A helical protein surface that mixes charged and greasy side chains poses an awkward chemical problem: a binder must cover the hydrophobic atoms without stranding the neighboring charges away from water. The site considered here, on a putative bacterial pterin-4-alpha-carbinolamine dehydratase, sets lysine and aspartate beside tyrosine, methionine and phenylalanine. The binder is a nanobody. All structures and binding outcomes below come from computation, and none has been measured.

The target sequence is: MPETLNPQQFNDLDNWDVDEKGQKISRSFKFKDFKEAWAFMSKCADYAEKMDHHPEWSNVYNKVEVTLTTHDAGGLTQKDLHLAQAMNSFSG

The starting nanobody is: QVQLVETGGGLVQPGGSLRLSCTASGFTLSDKYDTWYRQAPGKQRELVAVIWDKDNSQNYTDSVRGRFTISRDNTKNMVYLQMNSLKPEDTAVYYCNVPNNDSWGQGTQVTVSS

Modelled complex:
């Protein structure tokens, strides 16, 4: 059974919002243009596949909207935290 | 059985340098994203650096960018973290891992103190 994390365990995660129920985190990323947004998404997708943990996300031009949750656990897990941290590092 | 062993930590003055090493048994590091994390007391384990499996490109958390360098030696199945210009805020236990591995090593303590 995957262990869920509580919202306080995300306090040090920069630029992500925890939803009211503590079950999802979300962030909007903005890039210079579509090329940069796509490069970011490609890197994230490859990392997510290696984690076997995938985002809910969308892209419009230079913006990428990301939501992370662990469906099997019904909330947030360490995989959500670590994928968010990786995405932050890829955006810098 | 997968095992990760971190070494190279110690006590260092601000502005100093340390080089951390990570070895793995039970799998090959060269076909993974090798990642360094750190955990300060009372905090969650945070990602510090990632090296890509395809082209060895690197990404870093903002607080260490320009000061830390992740690298890898595939012939030795080792990954490294060169830490320069160390600050008291870098004090933590440092761990290496790869995506989708739930088994953590003991880590190596880095203490930056005047």
């Amino acid at each position: 059974m995957p262990e869920t994390l509580n919202p306080q365990q995300f306090n040090d995660l920069d630029n992500w919002d925890v939803d009211e129920k503590g079950q999802k985190i979300s962030r909007s990323f903005k890039f210079k243009d579509f090329k940069e947004a796509w490069a970011f998404m490609s890197k994230c997708a490859d990392y997510a596949e290696k984690m076997d943990h995938h985002p809910e996300w969308s892209n419009v031009y230079n913006k990428v909207e990301v939501t992370l949750t662990t469906h099997d656990a019904g909330g947030l897990t360490q995989k959500d935290l670590h994928l968010a941290q990786a995405m932050n590092s890829f955006s810098g | 059985q997968v095992q990760l062993v971190e070494t190279g930590g110690g006590l260092v003055q601000p502005g100093g340098s340390l080089r951390l090493s990570c070895t793995a048994s039970g799998f090959t590091l060269s076909d993974k994203y090798d990642t360094w994390y750190r955990q300060a007391p009372g905090k969650q384990r945070e990602l510090v650096a990632v090296i890509w499996d395809k082209d060895n490109s690197q990404n870093y958390t903002d607080s260490v960018r320009g000061r830390f360098t992740i690298s890898r030696d595939n012939t030795k199945n080792m990954v490294y973290l060169q830490m320069n210009s160390l600050k008291p805020e870098d004090t933590a236990v440092y761990y290496c891992n790869v995506p989708n591995n739930d088994s953590w090593g003991q880590g190596t303590q880095v203490t930056v103190s005047s």

Residues are numbered sequentially along each chain, without an antibody numbering scheme. The nanobody's three variable loops (CDR1, CDR2 and CDR3) meet the target around K43, D46, Y47, K50, M51, K79, S89 and F90, while its framework lies against target residues including Q9, H82, Q85 and A86. Each step makes substitutions in the binder and is compared with the parent, the best design up to that point.

The first step is N59W in CDR2, where the asparagine hydrogen-bonds to target K43 and the backbone of S89, and rests against S89 and F90. The variant is predicted to bind far worse, and the model cannot place it reliably. Tryptophan probably brings too much bulk to a position suited to a compact polar group.

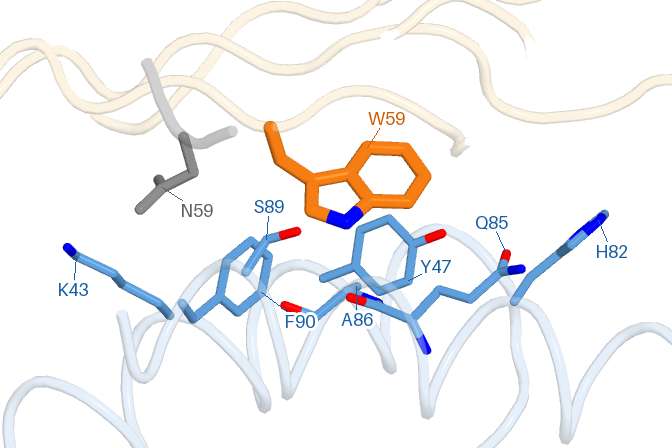
N59W near target K43, S89 and F90, with the old side chain in gray, the new one in orange and target residues in blue. Each close-up shows one of several predicted models, with close polar atoms joined by dashes; the discussion ignores those that don't recur across predictions.

In CDR3, P99S replaces a proline nestled against target Y47, K50 and M51. The calculation strongly disfavors it and yields no dependable complex. A small polar serine is presumably a poor cover for the aromatic ring, lysine stem and methionine that make up this patch.

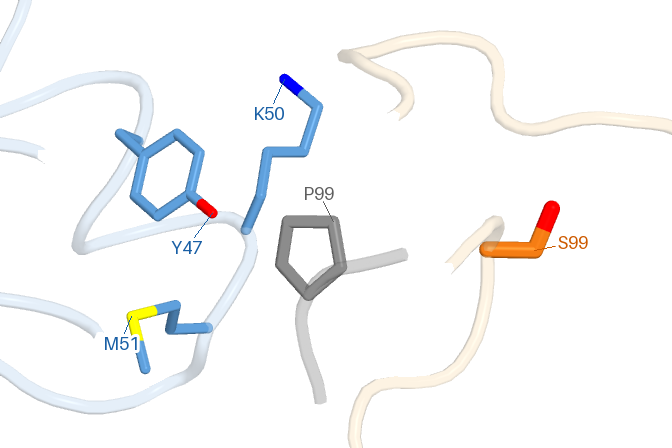
P99S, laid onto the parent's pose, with target Y47, K50 and M51.

The next step is Y33G/W52R/D53K. Binder Y33, in CDR1, hydrogen-bonds to target D46 and lies across D46, Y47 and K50; in CDR2, W52 grazes target K43 and D46, and D53 has no consistent partner. Predicted binding is far weaker, with no well-defined arrangement. Both the missing ring and the added positive charge near target lysines could contribute, but their effects cannot be separated.

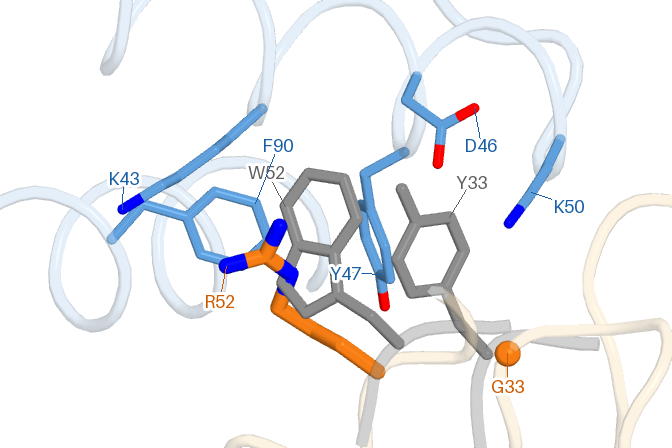
Y33G and W52R with target K43, D46, Y47 and K50.

D53N alone neutralizes that aspartate, which makes no lasting contact with the target. The variant is far inferior by the score, and its placement is uncertain. The contacts do not explain this, though the negative charge may support the loop or complement target K50 at a distance.

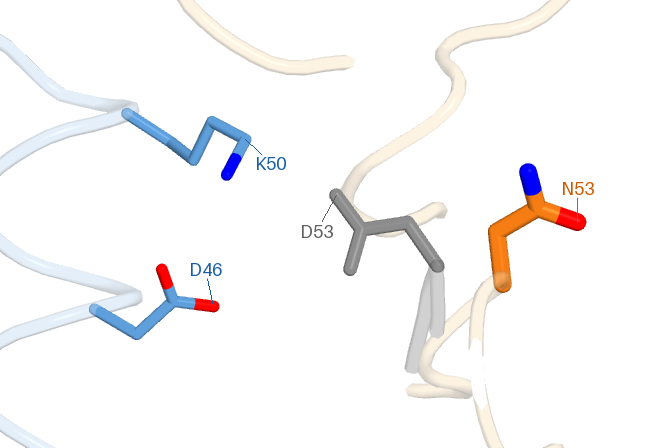
D53N, laid onto the parent's pose, with target D46 and K50.

Y33R exchanges the tyrosine spanning target D46, Y47 and K50 for arginine. This is predicted to diminish binding greatly, and no trustworthy pose emerges. Arginine could in principle pair with D46, but it lacks the aromatic ring and would bring a positive charge next to K50.

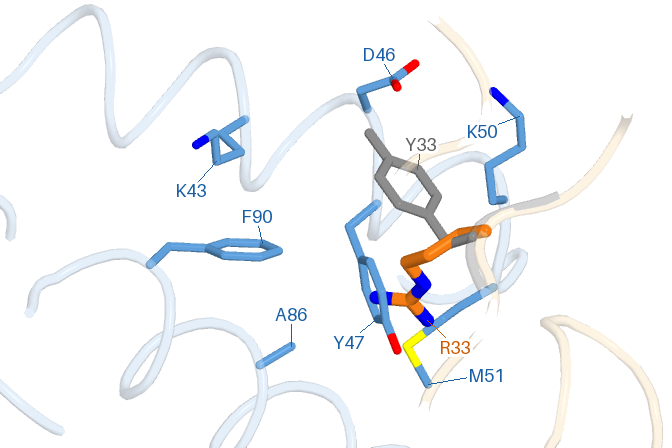
Y33R, laid onto the parent's pose, with target K43, D46, Y47 and K50.

D31N/Y33D/D53S changes the same tyrosine together with CDR1 residue D31, which only brushes target K50, and the uncontacted D53. The combination is heavily disfavored by the calculation, which settles on no clear complex. It removes both the ring at 33 and the carboxylate at 53, so no single substitution can be blamed.

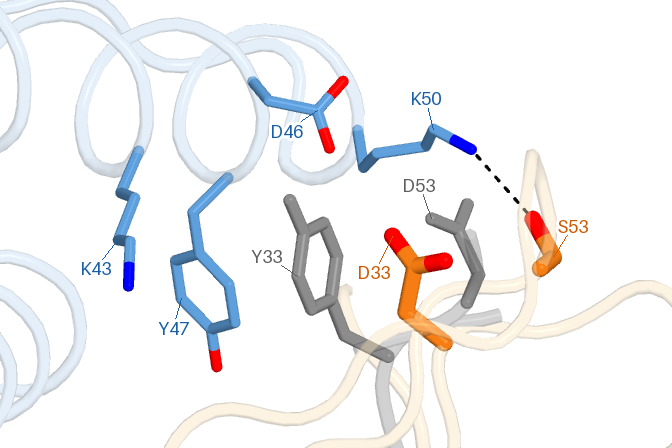
Y33D and D53S with target K43, D46, Y47 and K50.

N100D alters a CDR3 asparagine that touches target M51 and hydrogen-bonds to K79. Predicted binding is much weaker. The aspartate keeps no steady contact, binder Y33 loses its hydrogen bond and packing with D46, and binder P99 parts from Y47. No salt bridge to K79 appears, perhaps because a carboxylate is unwelcome beside target M51 and the acidic D52.

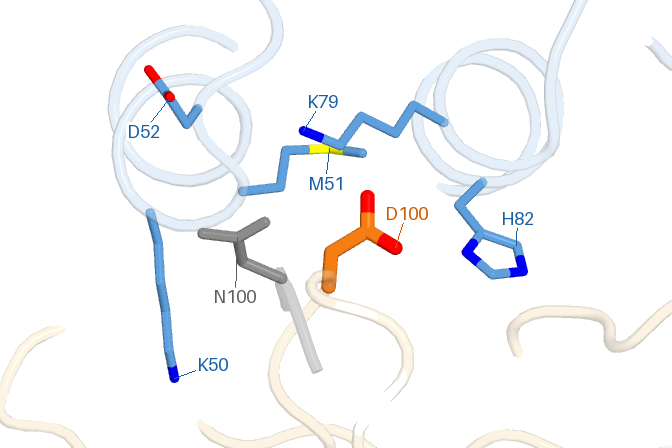
N100D with target M51, D52 and K79.

K54L puts leucine in place of a CDR2 lysine that has no regular target contact. The design is predicted to bind far worse and cannot be positioned with confidence. No lost contact accounts for this, although a hydrophobic side chain may be ill suited to this part of the loop.

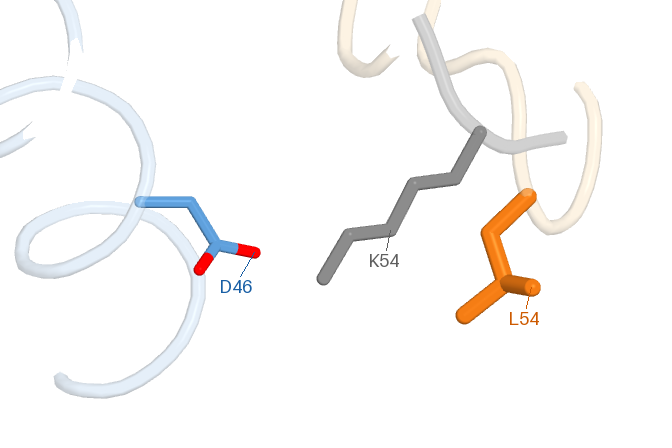
K54L with target D46.

V50K concerns a CDR2 valine in light contact with target Y47 and S89. By the score it is far inferior, and the model finds no convincing pose. A long, charged lysine would probably be hard to accommodate or hydrate so close to the target's aromatic residues.

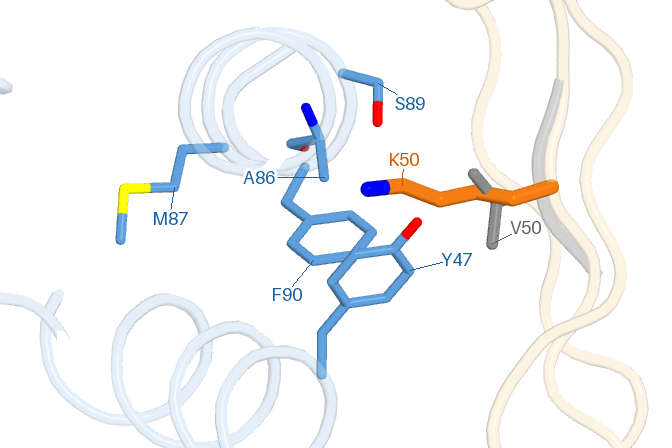
V50K, laid onto the parent's pose, with target Y47, S89 and F90.

S57F enlarges a CDR2 serine that just reaches target K43. The substitution is predicted to diminish binding sharply, leaving the geometry of the complex unresolved. A phenyl ring may crowd the lysine while offering its charged tip no hydrogen bond.

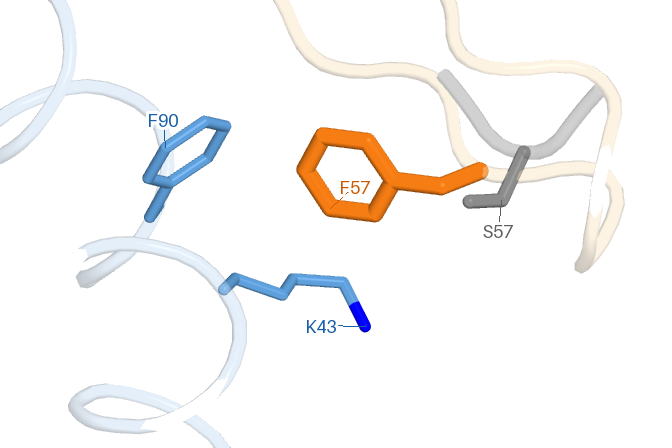
S57F with target K43 and F90.

K32Y/N56G/P99V touches every variable loop. Binder K32 and N56 have no stable partners, whereas P99 sits on target Y47, K50 and M51. The variant is predicted to bind better and becomes the parent. V99 covers the same residues, Y32 and G56 remain out of steady contact, and framework W104 no longer rests on target H82. Valine plausibly suits the hydrophobic patch, but the gain belongs to the set and could equally arise from altered loop shape.

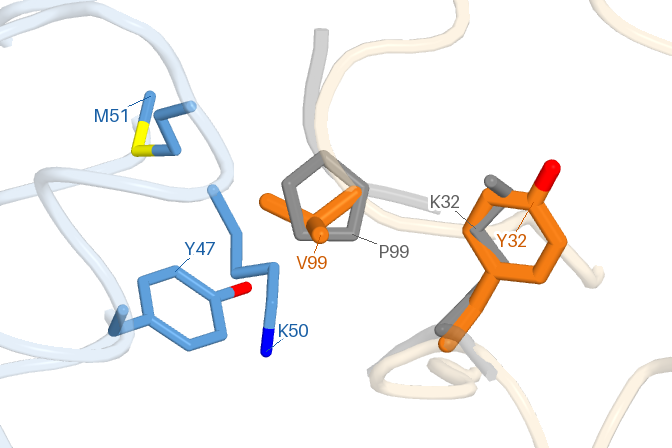
P99V and K32Y with target Y47, K50 and M51.

N59D is made in this new parent, whose asparagine hydrogen-bonds to the backbone of target S89 and contacts S89 and F90. Predicted binding is essentially unchanged, and the parent is retained. D59 keeps the packing but trades the backbone hydrogen bond for a salt bridge with target K43, while binder W52 gains a hydrogen bond to D46. With a side chain of nearly the same shape, the gains and losses seem to cancel.

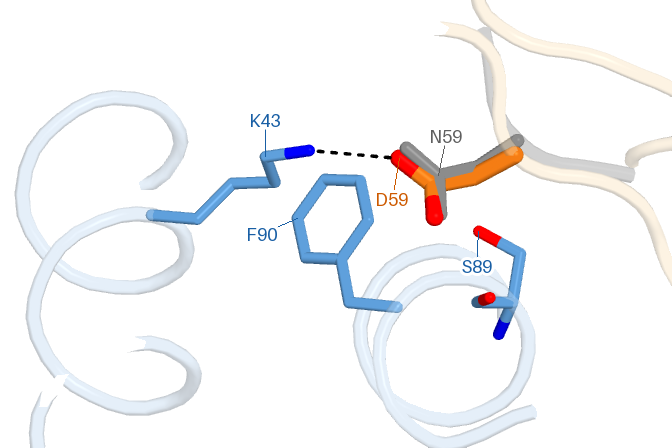
N59D with target K43, S89 and F90.

N59V replaces the same asparagine, with its backbone hydrogen bond and its contacts to target S89 and F90, by a branched hydrocarbon. The calculation disfavors it by a wide margin. Valine still touches both residues but makes no polar interaction. Together with the tryptophan and aspartate results, this suggests that position 59 needs a compact side chain with a polar partner.

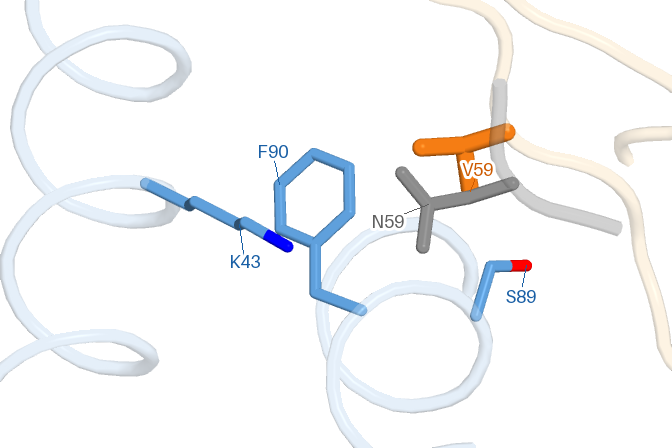
N59V with target K43, S89 and F90.

Y33R is now applied to the current parent, where the tyrosine still hydrogen-bonds to target D46 and covers D46, Y47 and K50. Predicted binding is again far weaker, without a credible pose. The same result in both backgrounds points to a local mismatch between arginine and this patch.

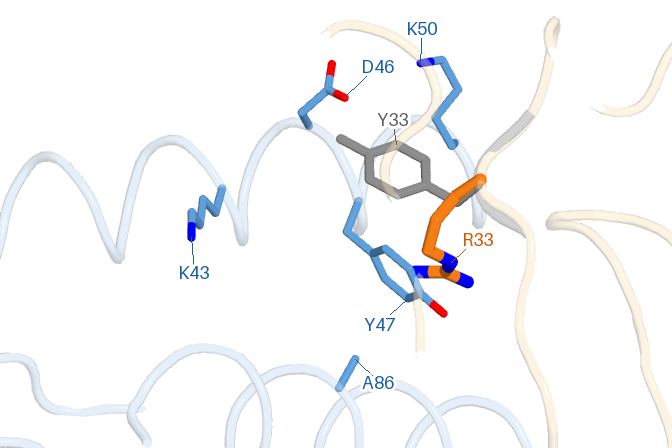
Y33R, laid onto the parent's pose, with target D46, Y47 and K50.

N100W introduces an indole where the parent's asparagine contacts only target M51. The variant is inferior by the score. W100 reaches M51, Q78, K79 and H82, and the binder's framework K43 gains a salt bridge with target D12. The broader contact does not explain the decline; one possibility is that the ring shields polar groups without satisfying them.

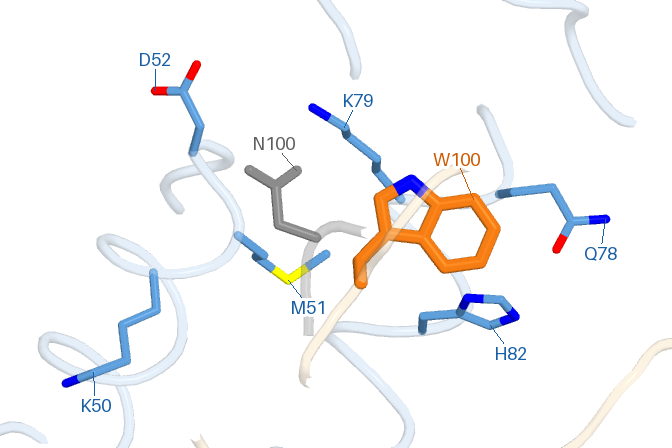
N100W with target M51, Q78, K79 and H82.

Y33D, this time alone, substitutes aspartate for the tyrosine that engages target D46, Y47 and K50. It is predicted to bind worse. D33 lies against K50 and forms a salt bridge with it, but also approaches the like-charged D46, while binder W52 now leans on D46 and Y47. With opposite charges adjacent on the target, either sign at position 33 probably meets repulsion, which neutral tyrosine avoids.

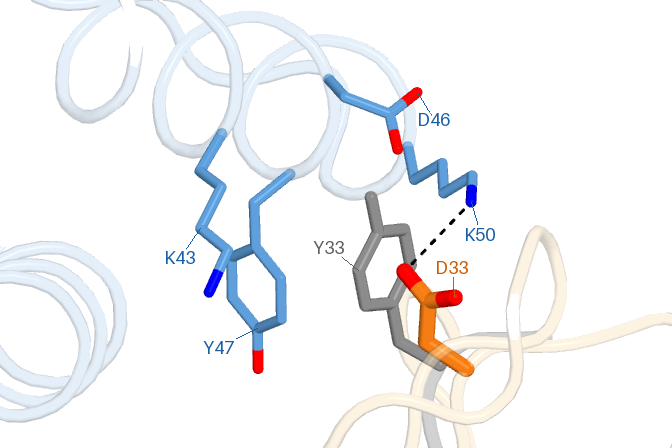
Y33D with target D46, Y47 and K50.

V99L lengthens the side chain resting on target Y47, K50 and M51 by one carbon. The substitution is predicted to diminish binding. Leucine touches the same residues, so the contacts offer no explanation. Given the serine result, the position may need a side chain that is both nonpolar and compact, as proline and valine are.

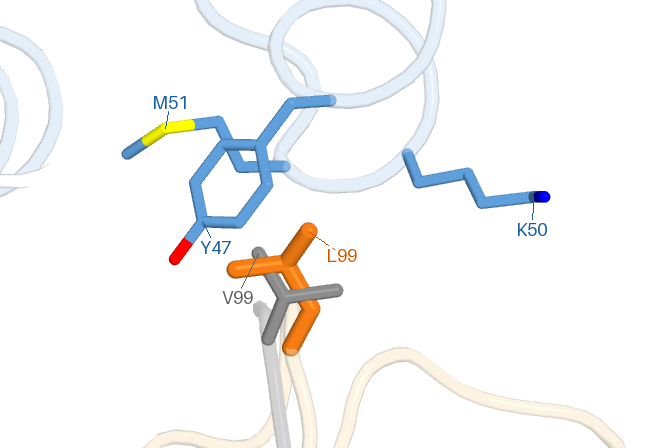
V99L with target Y47, K50 and M51.

K54S shortens the CDR2 lysine that lacks a steady target partner. It is favored by the calculation and carried forward. S54 is likewise out of contact, and the only new interaction is a distant one, between binder K43 and target D12. Since leucine also removed the charge yet fared far worse in the starting design, the benefit more likely reflects a small polar residue suiting the loop than charge removal alone.

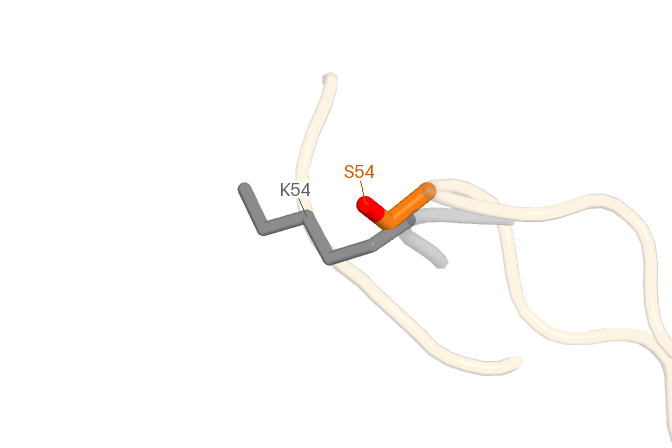
K54S, with no target residue close enough to be drawn.

W52S removes the CDR2 indole, which in this parent lies against target K50. The substitution is predicted to boost binding and is kept. S52 makes no persistent contact, but binder D53 now forms a salt bridge with K50, despite coming close to the like-charged D46. Elsewhere, binder Q44 leaves target L81, binder L47 loses its backbone hydrogen bond to Q85, and binder S57 loses a hydrogen bond to target K43. Removing the bulky ring may give D53 access to the lysine, outweighing these losses.

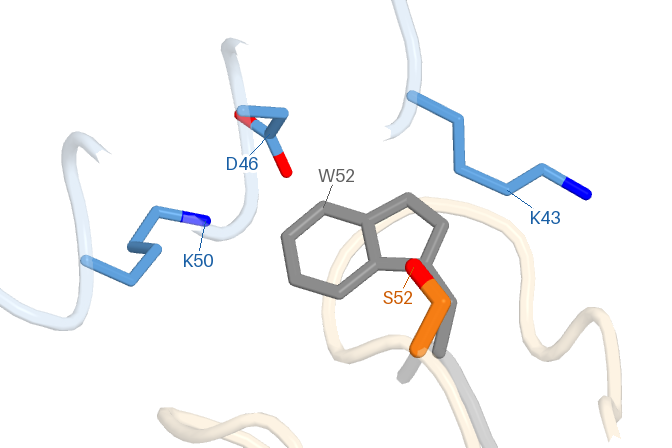
W52S with target K43, D46 and K50.

The best design overall therefore carries K32Y/W52S/K54S/N56G/P99V. It is predicted to bind far better than the starting nanobody, and its interface is modelled with confidence.

Its sequence is: QVQLVETGGGLVQPGGSLRLSCTASGFTLSDYYDTWYRQAPGKQRELVAVISDSDGSQNYTDSVRGRFTISRDNTKNMVYLQMNSLKPEDTAVYYCNVVNNDSWGQGTQVTVSS

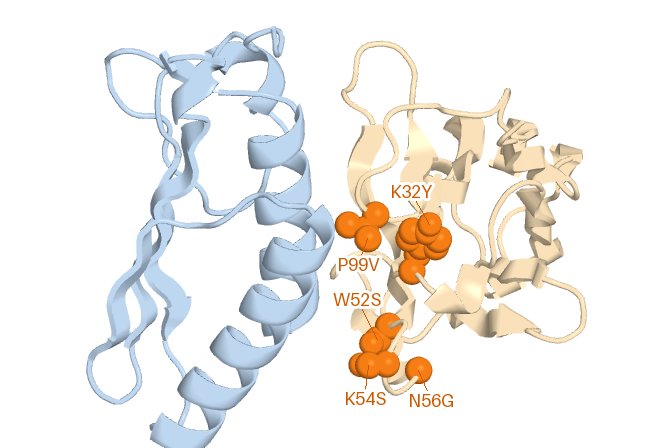
The whole final complex, with the target in pale blue, the binder in pale orange and the side chains that differ from the start as orange spheres.

The predictions favor a binder that covers the target's D46, Y47, K50 and M51 patch with closely fitting neutral side chains. Binder position 33 is best served by tyrosine, which combines a ring with a hydrogen bond to D46, and position 99 by a compact nonpolar residue such as valine or proline. Asparagine at 100, beside M51, is preferred to aspartate or tryptophan. At target S89 and F90, binder position 59 calls for a short polar side chain, either asparagine or aspartate. In the rest of CDR2, the calculation favors aspartate at 53, able to pair with K50, flanked by serines at 52 and 54.

The framework completes the modelled interface, with binder Y37 on target H82, R45 and L47 at Q85 and A86, K43 and Q44 at D12 and Q9, and R65 on G92; these positions were not varied, so their preferences are unknown. The predictions argue against charge at 33, lysine at 50, serine or leucine at 99, and hydrophobic replacements at 54, 57 and 59. They also caution against adding contacts for their own sake, since on this surface a new salt bridge or a larger ring does not by itself bring stronger predicted binding.